# Nanobody recognition of a nuclear transport factor 2 family protein

The target is a nuclear transport factor 2 family protein from Glutamicibacter. Its site combines a helical surface with neighboring strands.

Target sequence: MQVDIPGNCGNAPRHQIIIGIIEALHAKDLQALHERCAEDVRWEIAGSGKITGFEAIAQWAKSGTPTDSLKFSSVLTHGKEGSVDGICTDDSGASTHFSHVFQFASAGKNAKLKAVRSYFIPAAS

Starting nanobody sequence: QVQLVESGGGLVQAGGSLRLSCAASGSIFSIYVTGWYRQAPGKQRELVATIFSDGDTFYADSVKGRFTISRDNAKNTVYLQMNSLKPEDTAVYYCRHVNFYGNTDVAYWGQGTQVTVSS

Predicted complex (target, then binder):
Amino acid sequence: MQVDIPGNCGNAPRHQIIIGIIEALHAKDLQALHERCAEDVRWEIAGSGKITGFEAIAQWAKSGTPTDSLKFSSVLTHGKEGSVDGICTDDSGASTHFSHVFQFASAGKNAKLKAVRSYFIPAAS
Amino acid sequence: QVQLVESGGGLVQAGGSLRLSCAASGSIFSIYVTGWYRQAPGKQRELVATIFSDGDTFYADSVKGRFTISRDNAKNTVYLQMNSLKPEDTAVYYCRHVNFYGNTDVAYWGQGTQVTVSS
Repeated sequence: MQVDIPGNCGNAPRHQIIIGIIEALHAKDLQALHERCAEDVRWEIAGSGKITGFEAIAQWAKSGTPTDSLKFSSVLTHGKEGSVDGICTDDSGASTHFSHVFQFASAGKNAKLKAVRSYFIPAAS
Repeated sequence: QVQLVESGGGLVQAGGSLRLSCAASGSIFSIYVTGWYRQAPGKQRELVATIFSDGDTFYADSVKGRFTISRDNAKNTVYLQMNSLKPEDTAVYYCRHVNFYGNTDVAYWGQGTQVTVSS
């Protein structure tokens, strides 16, 4: 999986944390996801559904098509919150625009992920 | 509705083994995940092991190499083989089953089974 991160992403730890969560999701890196998630973490997929807890998120990650490339456009953080957007391309060549909004348990760098709200919009083929 | 019945708990000396069983009945979907959790007195419940719908497994670091999760689909039963038991493994062990409805999930818990490891 090829990953592109904007060159102007700061060295702030929270930027690397939210990028890392999305990288782990696409790479199906269950250990990395488990390390970051609170026990009661909730992942909402806008227009589709909600999944709760590490095991459900891990199962969802495993069921996704393999990702060939993951390109981030914006990475933003403030307080307990953060967001990323970009485009990913799967192994069939299909592209999807994404946006993820993150909420952490606290503003500290070791805070666990409490919630994510994700938006996925297929790109024209 | 899914009903879960755990069994196989008990008292064992350190270094011993136990095998827990979690028998599931009811509306079991084609995509589901089963896991084992444990809760010691005064501590938060923690994930021990998971078996995913494709048969892949995940283990907490504290039990890797000692515990093995497995599934018998014909019996709708998930097992936890616990070897080289330590006093710190003493806890109530709970089975958790998660059914998936597209991108939505419903979780069910068993009643728990006590495991006590004496030194």

Numbering runs sequentially along each chain and follows no antibody scheme. All structures and changes in binding described here are computed, and none has been checked by measurement.

The target's helices present nonpolar Leu30, Phe54, Ala56 and Ala58 among polar Glu55, Gln59 and Lys62. The nanobody meets them with its framework and its binding loops, CDR1, CDR2 and CDR3, the last of which also reaches the strands between target Ile45 and Thr52. Each step makes swaps in the baseline, the best nanobody so far.

## Step 1: Asp35, Asn52 and Ile105

Swapping glycine 35 to aspartate, phenylalanine 52 to asparagine and aspartate 105 to isoleucine is predicted to weaken binding greatly. In the baseline, binder Phe52 rests against target Leu30, Ala58, Gln59 and Lys62, a surface that asparagine probably cannot cover. The new Asp35 might also repel target Glu55. The variant has no reliable pose for checking either idea and is dropped.

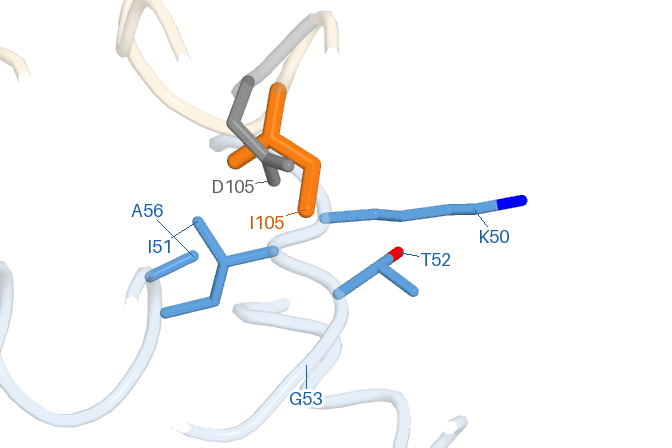
Aspartate 105 to isoleucine is overlaid on the earlier pose near target Ile51 and Thr52, with the old side chain gray, the new orange and the target blue. Only one of the repeated predictions is pictured each time, with dashes for its possible hydrogen bonds; a bond that most other predictions lack is treated as absent in the text.

## Step 2: His34 and Trp54

Threonine 34 to histidine with aspartate 54 to tryptophan is computed to be highly unfavorable. Binder Asp54 forms a salt bridge with target Lys62 that neutral tryptophan cannot keep, while binder Thr34 only grazes target Glu55. The lost charge is a plausible cause, but the variant cannot be placed with confidence. The baseline stands.

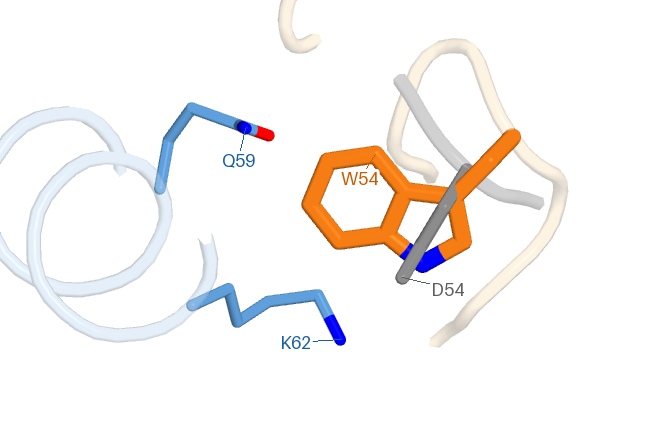
Aspartate 54 to tryptophan is overlaid on the earlier pose beside target Gln59 and Lys62.

## Step 3: Gly52 and Ile98

With phenylalanine 52 to glycine and valine 98 to isoleucine, the nanobody is expected to be a much weaker binder. No dependable pose emerges, and neither swap is kept. Removing the ring from the target's helices probably matters more than enlarging binder Val98, which only brushes target Ala56.

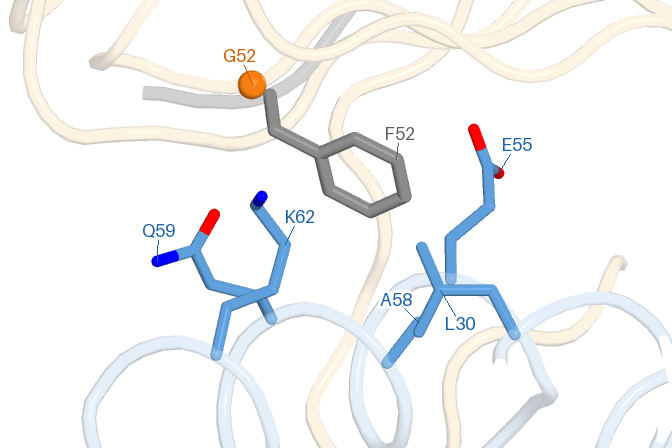
Phenylalanine 52 to glycine is overlaid on the earlier pose near target Leu30, Ala58 and Gln59.

## Step 4: Asn96 and Met104

Changing arginine 96 to asparagine and threonine 104 to methionine is predicted to weaken binding sharply. Binder Arg96 pairs with the negative charge of target Glu55, whereas binder Thr104 merely skims the strands. Short, neutral asparagine would forfeit the salt bridge, although the new geometry is uncertain. Both swaps are discarded.

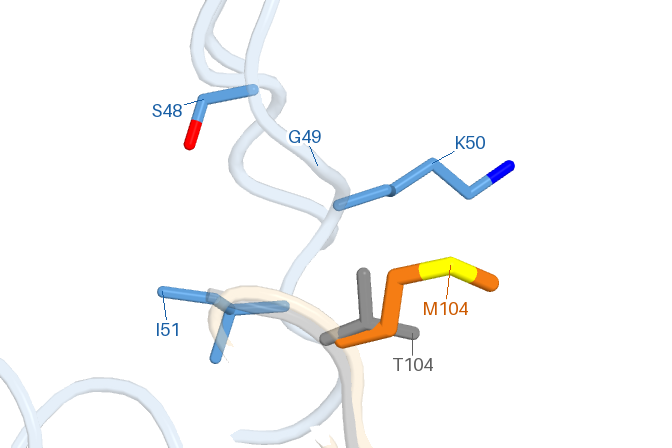
Threonine 104 to methionine is shown with target Ser48 through Ile51.

## Step 5: Trp52 and Pro100

Phenylalanine 52 to tryptophan plus phenylalanine 100 to proline is computed to be very unfavorable. Both original rings touch target Gln59, and binder Phe100 also covers target Ala56. Tryptophan may be too bulky, or proline may distort CDR3, but there is no trustworthy pose to consult. The baseline is unchanged.

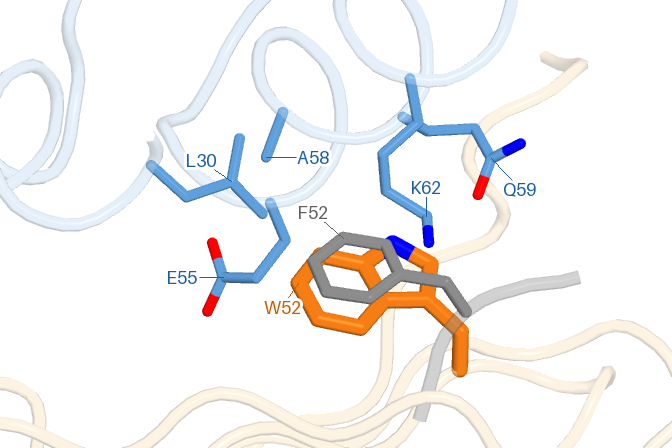
Phenylalanine 52 to tryptophan appears among target Leu30, Ala58, Gln59 and Lys62.

## Step 6: Ser29, Tyr103 and Asn105

Swapping phenylalanine 29 to serine, asparagine 103 to tyrosine and aspartate 105 to asparagine is predicted to strengthen binding, and all three enter the baseline.

Binder Tyr103 gives up a hydrogen bond to target Ser48 but keeps the backbone pairing with Lys50 and extends its packing from Ile45 and Ser48 to Gly49. A flat ring plausibly suits the backbone that glycine leaves exposed. Binder Asn105 retains the hydrogen bond to the target's Thr52 backbone while losing packing against Ile51 and Ala56. Binder residue 29 makes no lasting contact in either form, and binder Thr50 loses touch with target Glu55. No single swap can be credited.

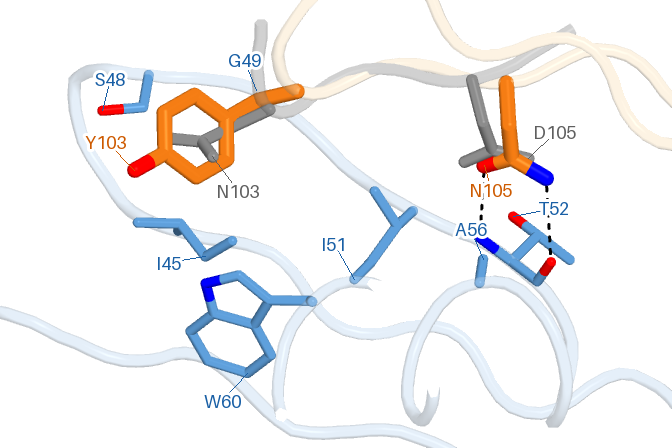
Asparagine 103 to tyrosine and aspartate 105 to asparagine are shown with target Ile45, Gly49 and Thr52.

## Step 7: Glu54, Gly96 and Tyr105

A variant carrying aspartate 54 to glutamate, arginine 96 to glycine and asparagine 105 to tyrosine is expected to be a far weaker binder. Glutamate preserves the charge facing target Lys62, but glycine cannot bridge to target Glu55, and tyrosine may crowd target Thr52. These remain inferences, since no convincing pose is found. The variant is set aside.

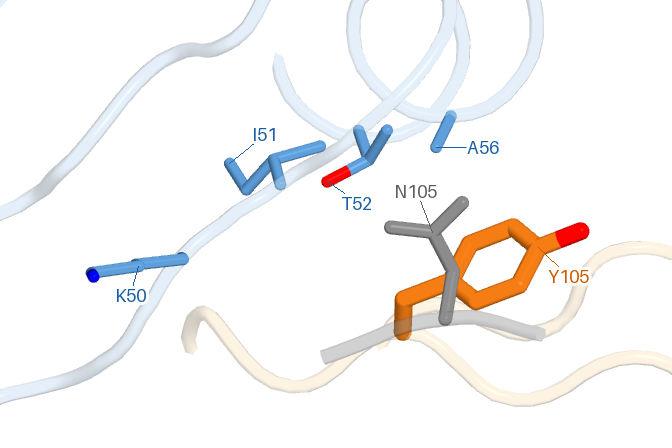
Asparagine 105 to tyrosine is drawn beside target Ile51, Thr52 and Ala56.

## Step 8: Lys34 and Lys96

Threonine 34 to lysine with arginine 96 to lysine is computed to be favorable, and both carry forward. Binder Lys96 keeps arginine's packing and salt bridge with target Glu55, while residue 34 still has no stable contact. Target Gln59 gains hydrogen bonds from binder Ser53, as seen in the starting design, and loses packing from binder Ile31. The edited residues' own contacts do not explain the gain.

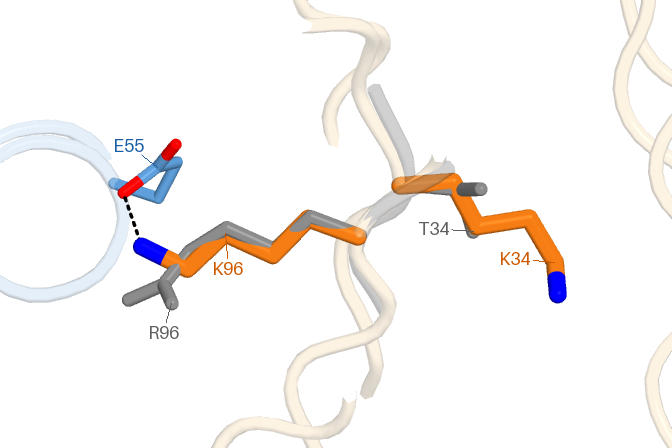
Arginine 96 to lysine and threonine 34 to lysine are shown with target Glu55.

## Step 9: Asn103 and Phe105

Returning tyrosine 103 to asparagine while changing asparagine 105 to phenylalanine is predicted to weaken binding severely. Binder residue 103 loses its strand packing and backbone pairing with target Lys50. Binder Phe105 lies against target Ile51 and Thr52, but the hydrogen bond there disappears. Because Asn103 pairs with the strand in the starting design, the bulky phenylalanine may be displacing the loop. The baseline holds.

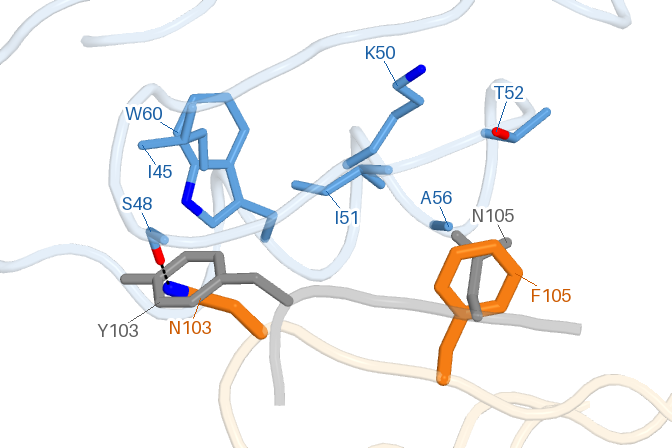
Tyrosine 103 to asparagine and asparagine 105 to phenylalanine appear near target Lys50, Ile51 and Thr52.

## Step 10: Asn53 and Asn58

Serine 53 to asparagine together with phenylalanine 58 to asparagine is computed to be strongly unfavorable. In the baseline, binder Ser53 hydrogen-bonds to target Gln59, and binder Phe58 nestles among target Leu30, Gln31, His34 and Phe54. A small amide would probably fill that patch poorly, though the variant's placement is unresolved. Neither swap survives.

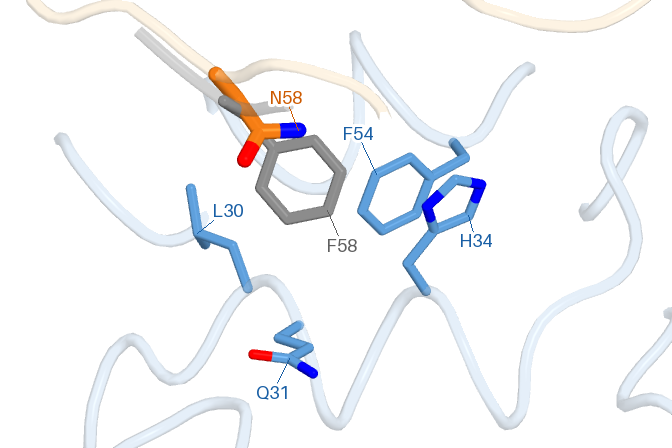
Phenylalanine 58 to asparagine is shown with target Leu30, Gln31, His34 and Phe54.

## Step 11: Leu100, Ser104 and Glu105

With phenylalanine 100 to leucine, threonine 104 to serine and asparagine 105 to glutamate, the design is expected to be a much weaker binder. Leucine preserves packing against target Ala56 and Gln59, and serine sheds only glancing contacts. However, binder Glu105 loses the hydrogen bond to target Thr52, and binder Tyr103 its backbone bond to target Lys50. A loosened hold on the strand is the likely cost, and the swaps are dropped.

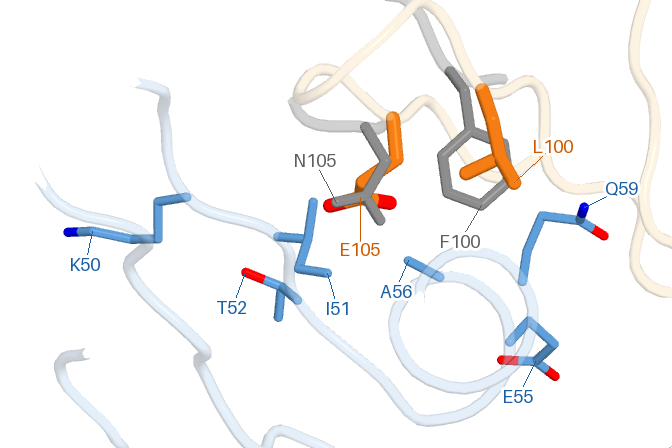
Asparagine 105 to glutamate and phenylalanine 100 to leucine are drawn near target Thr52, Ala56 and Gln59.

## Step 12: Arg96 and Leu98

Swapping lysine 96 to arginine and valine 98 to leucine is predicted to leave binding about the same, so the baseline stays. Arginine keeps the salt bridge to target Glu55, and leucine adds packing against target Glu55 and Ala56. Binder Leu47 and Thr50 also engage that glutamate, while binder residues 33 and 96 lose packing there. The gains and losses may cancel.

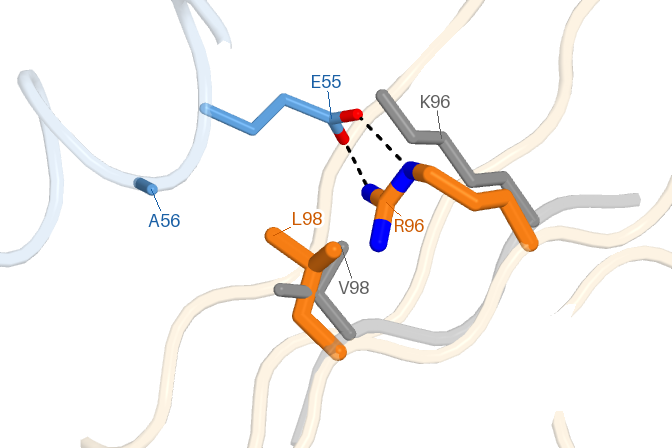
Lysine 96 to arginine and valine 98 to leucine appear beside target Glu55 and Ala56.

## Step 13: Ala33 and Val52

Valine 33 to alanine with phenylalanine 52 to valine is computed to be highly unfavorable. Both trade close packing for marginal contact: binder Ala33 scarcely reaches target Glu55, and binder Val52 only grazes target Ala58 and Gln59. Nonpolar character without enough bulk appears insufficient, and the baseline is retained.

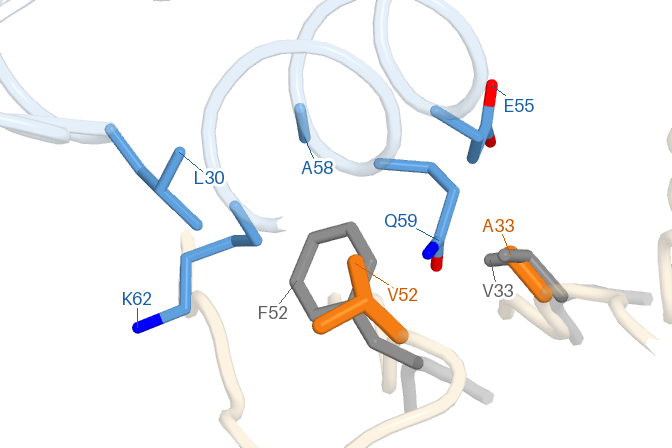
Phenylalanine 52 to valine and valine 33 to alanine are shown with target Glu55, Ala58 and Gln59.

## Step 14: Gly52 and Gly53

Changing phenylalanine 52 to glycine and serine 53 to glycine is predicted to weaken binding greatly. The swaps remove a ring and a hydroxyl that both engage target Gln59, and adjacent glycines may make CDR2 too flexible. The variant yields no credible pose and is rejected.

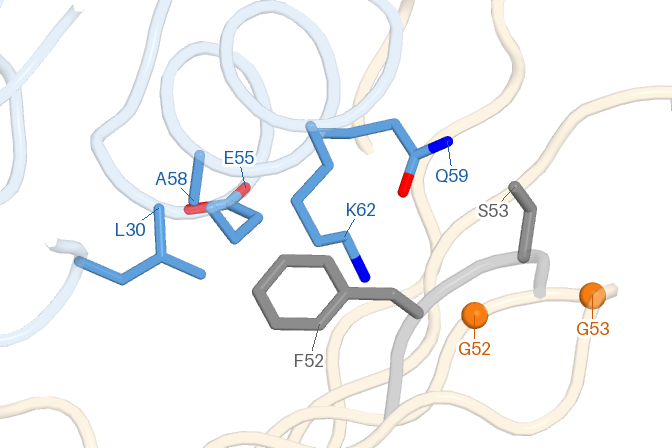
Phenylalanine 52 to glycine and serine 53 to glycine are drawn near target Leu30, Gln59 and Lys62.

## Step 15: Ile98 and Ile100

With valine 98 to isoleucine and phenylalanine 100 to isoleucine, the nanobody is expected to be a stronger binder and becomes the baseline. Binder Ile98 presses against target Glu55, which valine hardly reaches, while binder Ile100 keeps target Ala56 and releases Gln59. Binder Thr50 and Phe52 gain packing against target Glu55 as binder Val33 loses it, and binder Tyr103 reaches target Trp60. Together the swaps may let the surfaces settle closer.

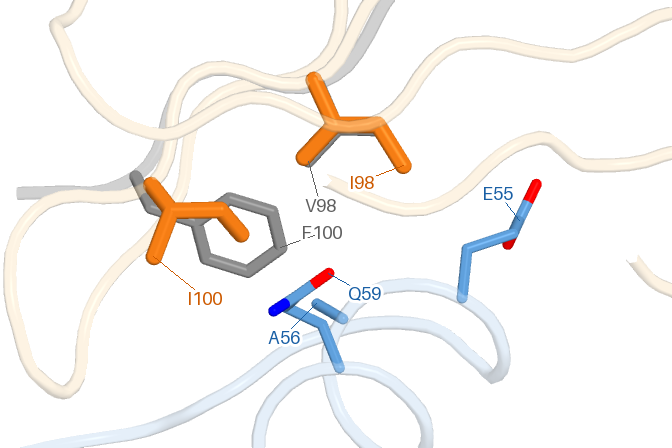
Phenylalanine 100 to isoleucine and valine 98 to isoleucine appear with target Glu55, Ala56 and Gln59.

## Step 16: Tyr52 and Arg96

Phenylalanine 52 to tyrosine plus lysine 96 to arginine is computed to be very unfavorable, and neither is kept. Both positions lose packing against target Glu55, although the salt bridge persists, and binder Phe58 parts from target Phe54. Since earlier designs tolerate Arg96, tyrosine's added hydroxyl is the likelier cause. These modest contact changes do not fully explain so large an effect.

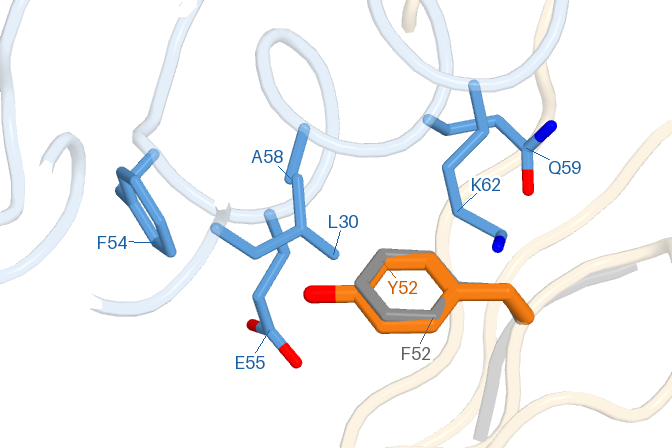
Phenylalanine 52 to tyrosine is shown among target Leu30, Phe54, Glu55 and Lys62.

## The resulting design

The best design is the baseline from step 15, which is expected to be a far stronger binder than the start. It carries Ser29, Lys34, Lys96, Ile98, Ile100, Tyr103 and Asn105.

Final sequence: QVQLVESGGGLVQAGGSLRLSCAASGSISSIYVKGWYRQAPGKQRELVATIFSDGDTFYADSVKGRFTISRDNAKNTVYLQMNSLKPEDTAVYYCKHINIYGYTNVAYWGQGTQVTVSS

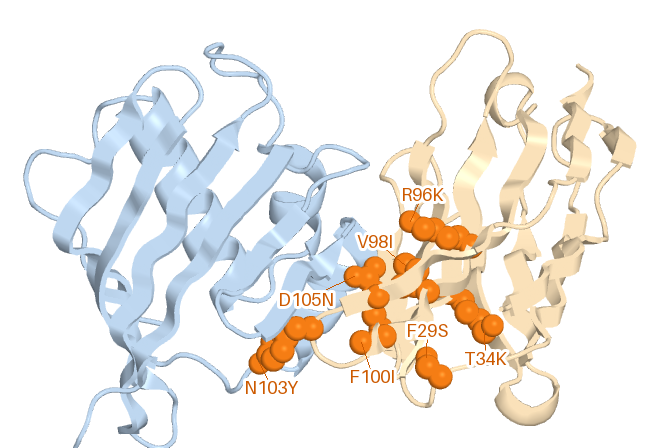
The final complex shows the target in pale blue, the binder in pale orange and the changed side chains as orange spheres.

## What this target wants

Against the helices, the predictions favor phenylalanine at binder positions 52 and 58, flanked by polar partners: binder Ser53 for target Gln59, and binder Asp54 and Asp56 for target Lys62. Target Glu55 is best met by a positive side chain at binder position 96 and a hydrogen bond from binder Tyr37. Isoleucines at binder positions 98 and 100 supply packing against target Glu55 and Ala56.

Along the strands, the predictions favor hydrogen bonds to the target's backbone, with binder Tyr103 pairing with target Lys50 and a short polar residue at binder position 105 reaching target Thr52.

They disfavor replacing binder Phe52, removing the charge at 54 or 96, shrinking 33 or 58, and placing a long or nonpolar side chain at 105. Every step combines swaps, so these preferences are inferred from combinations, and the best supported are those that recur, at binder positions 52, 96 and 105.